Student: Which surface of the target, the diguanylate cyclase YdeH from Enterococcus, does this 92-residue minibinder cover?

The target sequence is: MTKVKNLRSLNEDVDSMTDVEKEKLIFVMMDLDHFKRINDHYGHITGNRALIFFSKKITTFLSEAHQDQVEVYRYGGEEFLVIFKDSTLKSVQKTILRFQAFLLKNKLNIGGERKITLYFSAGISKYDSSLDVYELINQADQALYAAKKRR

The starting binder is: MPPPPPSSRAGLTLFIEFRRVDEDELEELEESESEGKFVKYISVDGERYLLRMEVLNSSPDGYPDEVREQLALFRSFAEELEEVLREEGREQ

The two are predicted to dock like this:
Amino acid sequence: MTKVKNLRSLNEDVDSMTDVEKEKLIFVMMDLDHFKRINDHYGHITGNRALIFFSKKITTFLSEAHQDQVEVYRYGGEEFLVIFKDSTLKSVQKTILRFQAFLLKNKLNIGGERKITLYFSAGISKYDSSLDVYELINQADQALYAAKKRR
Amino acid sequence: MPPPPPSSRAGLTLFIEFRRVDEDELEELEESESEGKFVKYISVDGERYLLRMEVLNSSPDGYPDEVREQLALFRSFAEELEEVLREEGREQ
Repeated sequence: MTKVKNLRSLNEDVDSMTDVEKEKLIFVMMDLDHFKRINDHYGHITGNRALIFFSKKITTFLSEAHQDQVEVYRYGGEEFLVIFKDSTLKSVQKTILRFQAFLLKNKLNIGGERKITLYFSAGISKYDSSLDVYELINQADQALYAAKKRR
Repeated sequence: MPPPPPSSRAGLTLFIEFRRVDEDELEELEESESEGKFVKYISVDGERYLLRMEVLNSSPDGYPDEVREQLALFRSFAEELEEVLREEGREQ
């Protein structure tokens, strides 16, 4: 994995998978916390820098941990979909938490000596043959949406 | 007797949130380590963090044994994350 992919690539990748490959998938929808506040406080140029930074850090981190068993897609403006192809739910959760810890140590430089820490929330769903892949991706996304509204 | 229906295990959905608690945050969540919810506040070096991990089970059968095992994992993950935060503070 070398770069965050787009939605067209997601559709192509899903269409190319066999049923056996799909049975091992775990879907993680990630959303940057307080992204609107970054734009409001620091402007849209800084907001775009945050997205680029997050993209670089997640691809670097996951490449070291999972090599070719993971793909990252830009799902929305500040949403990233990660698909783990042959992992366990335990391993995926550990990876996500370790990535959050990694971001604590790797801050975004926003000009001068100013640095900010990026945070994210994650919704996770495991493949279930009773639902298609896009329904399972939507479950992960709905988990984020519902949990964020319950605040 | 047939095994439990796959729907009680299929569709397992998790939520994970970890972030710093800003001083302008007006509401605090109640800490919990039960019923599929793990909510904990962590304080290190004058900074306060929220760790929230939840099992969002879509099954009408409630919380199977997998949910109990998942809560034990959440506890273990929280301990690991606390160690990372404390080590970061000491390495300054």

Tutor: It covers the target strand from F120 to K126 and the helices beside it. The binder's first strand pairs with that strand, while its helix lies against the target helix bearing Q93, L97 and L104. All structures and binding effects here are computed, not measured. Each design is made from the best one so far, called the parent.

Student: Binder L12, in the first strand, rests against target L89. Does L12Q lose or gain affinity relative to the parent?

Tutor: It gains predicted affinity and becomes the parent. Q12 still touches target L89 and adds a backbone hydrogen bond with target K126, while binder T13 gains a hydrogen bond to target Q139. Longer strand pairing probably helps.

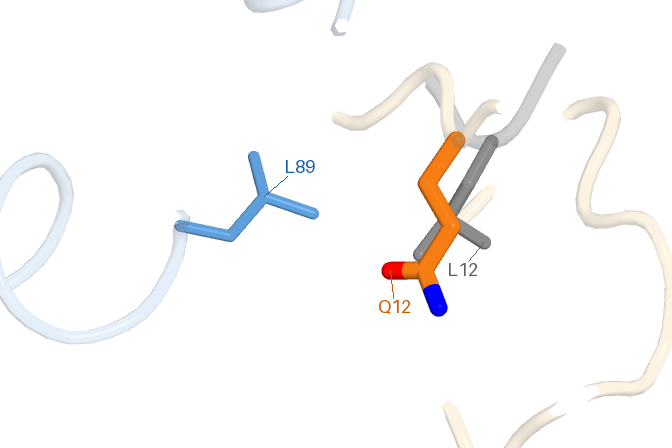
L12Q beside target L89, with the old side chain gray, the new one orange and the target blue. Dashes in these pictures mark polar contacts in a single prediction; the text follows the consensus of the predictions, so the two can differ.

Student: Along that strand, L14 touches target Q93 and I124, and F18 touches target Q100, L104 and Y119. In which direction do L14F and F18P together push binding?

Tutor: Sharply downward, by prediction. No reliable bound arrangement emerges, so new contacts are unknown. Proline lacks a backbone NH and may disrupt the strand, but neither substitution is isolated.

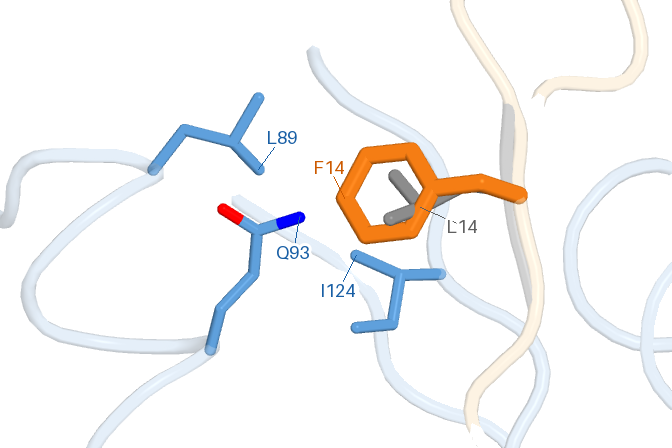
L14F with target L89, Q93 and I124.

Student: F18I replaces that same ring, and F77L changes a binder helix residue touching target L97 and A101. Does the pair reduce affinity?

Tutor: Yes, predicted affinity decreases. I18 meets target L97 and Q100 but misses L104 and Y119, and L77 meets target Q93, K94 and L97. The smaller side chains may cover this surface less well, though either could be responsible.

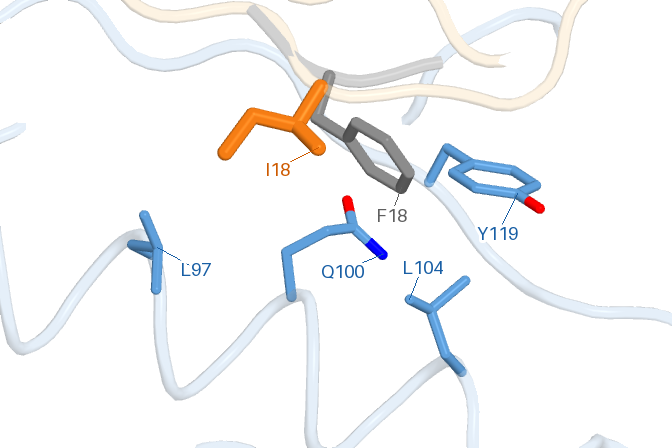
F18I with target L97, Q100, L104 and Y119.

Student: Binder T13 hydrogen-bonds to target Q139. Does T13V weaken or strengthen binding?

Tutor: Neither; modelled binding is about steady, and the parent stays. Valine lacks the hydroxyl for that bond but still touches Q139, suggesting the bond matters little here.

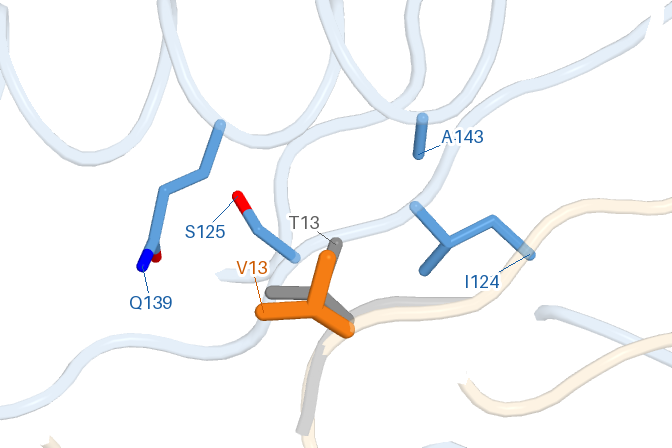
T13V with target S125 and Q139.

Student: Binder G11 only grazes target K126, Y127 and D128, while L14 lies against target Q93 and I124. Does a design with G11I and L14F lose or gain affinity?

Tutor: It gains in the prediction, and both substitutions join L12Q in the parent. I11 and F14 both reach target L89, and F14 keeps the leucine's contacts. Target K126 gains a hydrogen bond from the backbone of binder I11 and a salt bridge with binder E66. Better burial of hydrophobic L89 is a plausible reason, though the credit can't be divided. F18P now looks the likelier cause of the earlier failure.

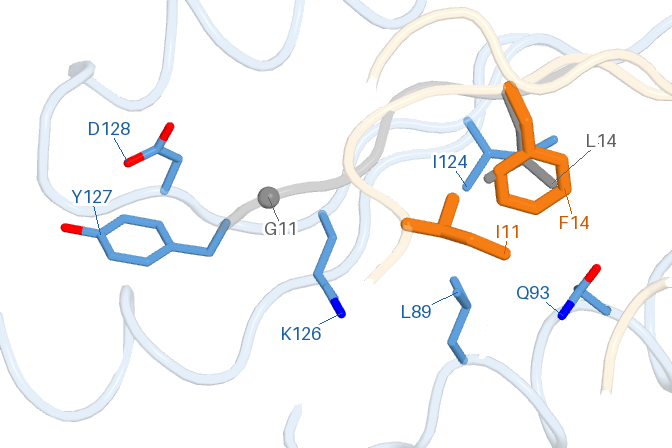
G11I and L14F with target L89, Q93, I124 and K126.

Student: In the binder helix, L73 sits against target Q93, K94 and L97. Which way does L73F push binding?

Tutor: Far downward, as computed. F73 keeps target K94 and L97 but loses Q93, and binder E66 loses its salt bridge. The rigid ring probably fits between the helices less well than leucine.

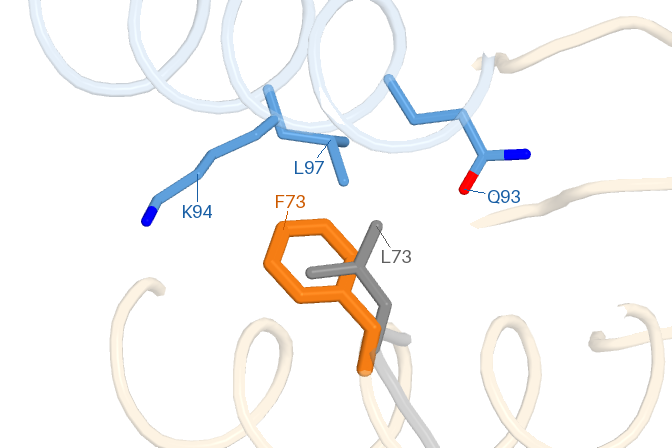
L73F with target Q93, K94 and L97.

Student: Binder T13 now touches target S125 and Q139, while G89, in the binder helix, has no lasting target contact. Do T13V and G89A reduce affinity?

Tutor: No, predicted affinity seems steady, and neither is kept. V13 retains only target Q139. Binder E66 loses its salt bridge here too, so that bridge may be dispensable.

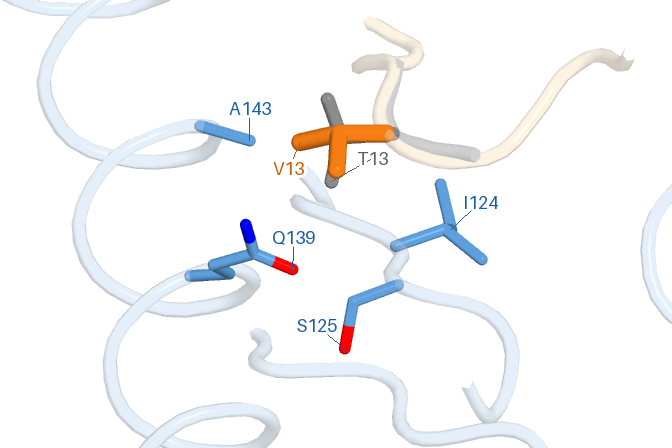
T13V with target I124, S125 and Q139.

Student: Binder I16 touches target I96 and I124 and pairs its backbone with target A122. Does I16M with L73F weaken or strengthen binding?

Tutor: It greatly weakens modelled binding. M16 keeps the pairing and target I124 but trades I96 for Q93 and L97, while F73 again loses target Q93. L73F alone is very costly, so methionine's share is unclear.

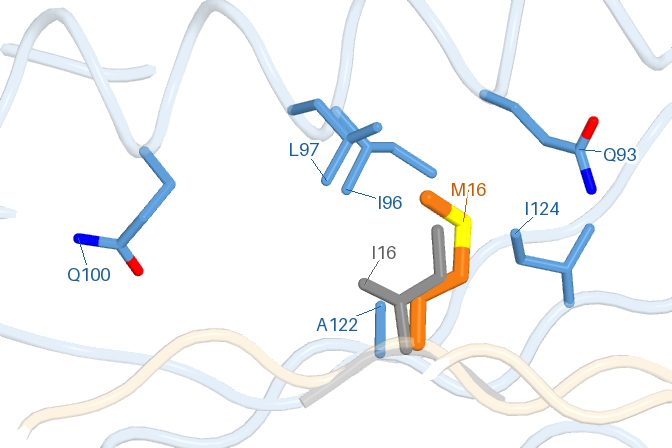
I16M with target Q93, I96, L97 and I124.

Student: Binder F77 now rests on target L97. Does pairing F77S with T13V, beside target S125 and Q139, lose or gain affinity?

Tutor: It loses a great deal of predicted affinity. S77 hydrogen-bonds to target Q93 but leaves L97, and V13 loses target S125. A small polar group may be a poor exchange for hydrophobic cover, though valine could contribute too.

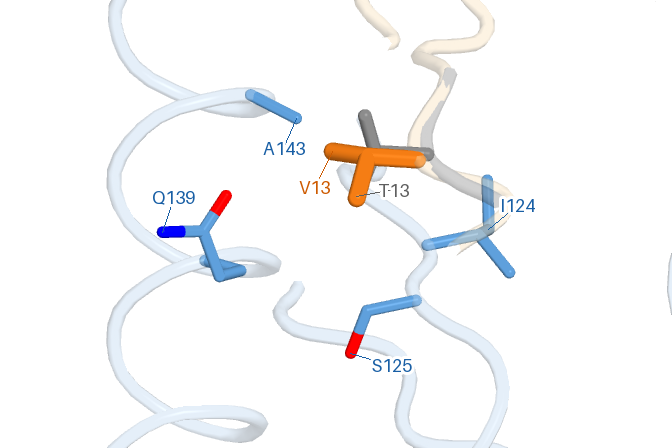
T13V with target S125, Q139 and A143.

Student: And where does binding go with T13V and L73F, changing the residues against target S125 and Q93, respectively?

Tutor: Steeply downward, in the model. Both of those contacts disappear, as does the hydrogen bond from binder R52 to the backbone of target A147. L73F could account for the drop by itself.

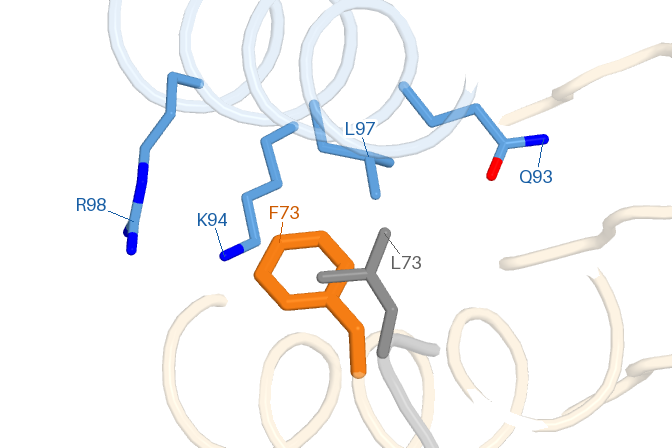
L73F with target Q93, K94, L97 and R98.

Student: N57, in the binder's fourth strand, makes no consistent target contact. Does N57E reduce affinity?

Tutor: No, computed affinity is about level, so the parent stays. E57 merely brushes target Q139, probably too peripheral a contact to matter.

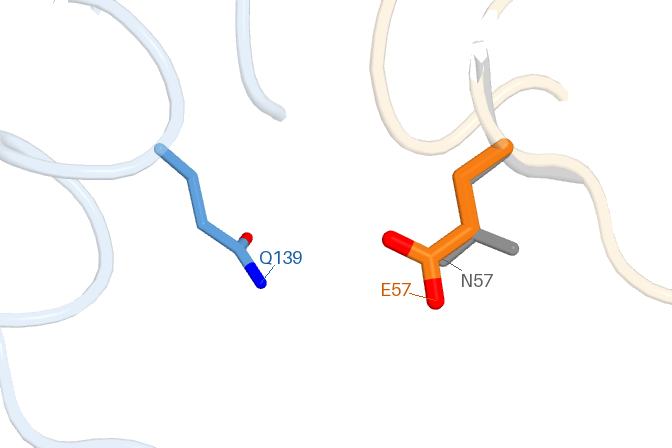
N57E with target Q139.

Student: Do I16M and F77S together, changing the residues against target I96 and L97, respectively, weaken or strengthen binding?

Tutor: They weaken predicted binding severely. M16 touches target Q93, I96, L97 and I124, and S77 still reaches target L97. However, binder I11 leaves target L89 and binder F14 leaves target Q93, so the strand may be seated less well. Neither substitution can be singled out.

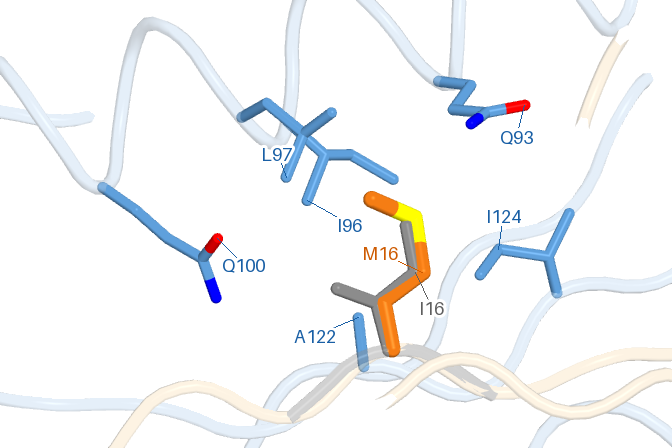
I16M with target Q93, I96, L97 and I124.

Student: Binder F15 lies on target A146 and A147, and E66 forms that salt bridge with target K126. Does F15L with E66S lose or gain affinity?

Tutor: It is predicted to lose heavily. L15 keeps only target A147, S66 has no stable partner, and binder R52 loses its hydrogen bond. Leucine may be too small to cover both alanines, though E66S could share the blame.

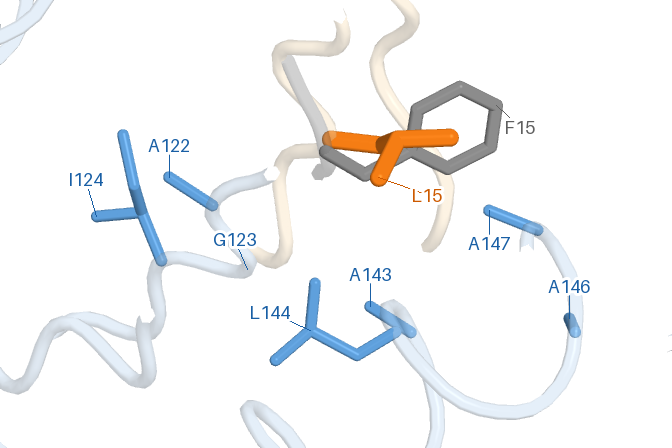
F15L with target A143, A146 and A147.

Student: Binder helix residue F74 touches target L97. In which direction does F74L push binding when combined with F15L?

Tutor: Strongly downward, by computation. L74 still meets target L97, while L15 again loses target A146. That recurring loss casts suspicion on F15L without isolating it.

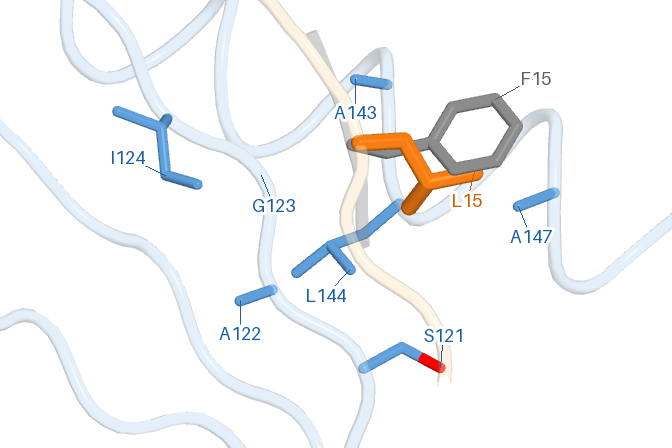
F15L with target A143, L144 and A147.

Student: Does T13V alone reduce affinity in this parent, where the threonine touches target S125 and Q139?

Tutor: Yes, predicted affinity falls a long way. V13 keeps only target Q139, and binder E66 loses its salt bridge. The same changes appear harmless when G89A is present, so the contacts don't explain this result.

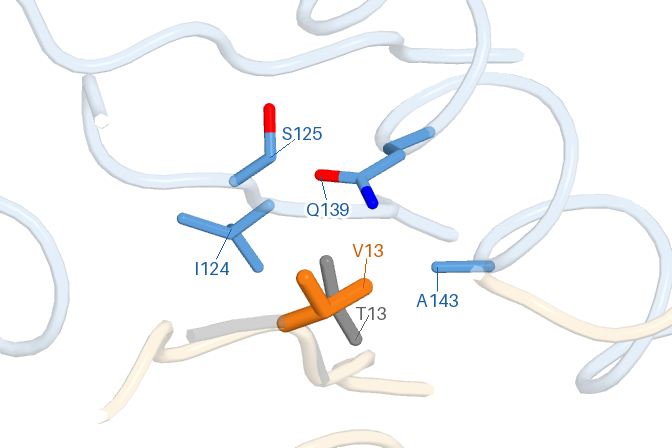
T13V with target I124, S125, Q139 and A143.

Student: Does F77S alone, removing the ring against target L97, weaken or strengthen binding?

Tutor: It weakens modelled binding, though less than in either combination. S77 still touches target L97, but binder L73 loses that residue and binder I11 loses target L89. The ring may support the packing around it.

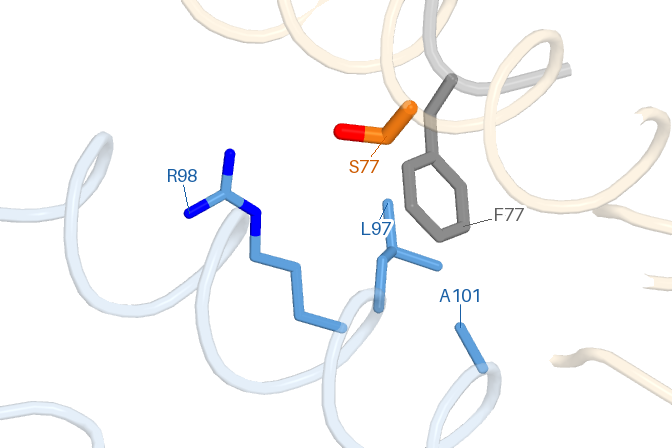
F77S with target L97, R98 and A101.

Student: Which design is best overall?

Tutor: The one carrying G11I, L12Q and L14F, which is predicted to bind far better than the start.

Its sequence is: MPPPPPSSRAIQTFFIEFRRVDEDELEELEESESEGKFVKYISVDGERYLLRMEVLNSSPDGYPDEVREQLALFRSFAEELEEVLREEGREQ

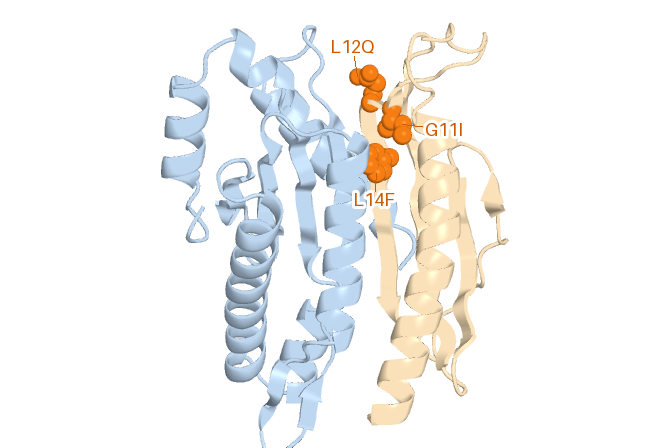
The final complex, with the target pale blue, the binder pale orange, and the G11I, L12Q and L14F side chains as orange spheres.

Student: What does this target want from a binder?

Tutor: The predictions favor a strand whose residues 12, 14 and 16 pair with the backbone of target K126, I124 and A122. They prefer glutamine to leucine at binder position 12, and reward hydrophobic I11 and F14 together over target L89. They also favor keeping F15 over target A146 and A147, I16 against target I96, and F18 against target L104 and Y119, although that evidence comes from combined substitutions.

On the binder helix, they favor leucine at 73 and phenylalanine at 77 around target L97. Acidic binder residues also meet basic target ones, such as D22 and D24 with target R37, but their contribution is untested.

The changes to avoid are phenylalanine at binder position 73, serine at 77 and probably proline in the pairing strand. Threonine is the safer choice at 13, where valine is at best neutral for predicted binding.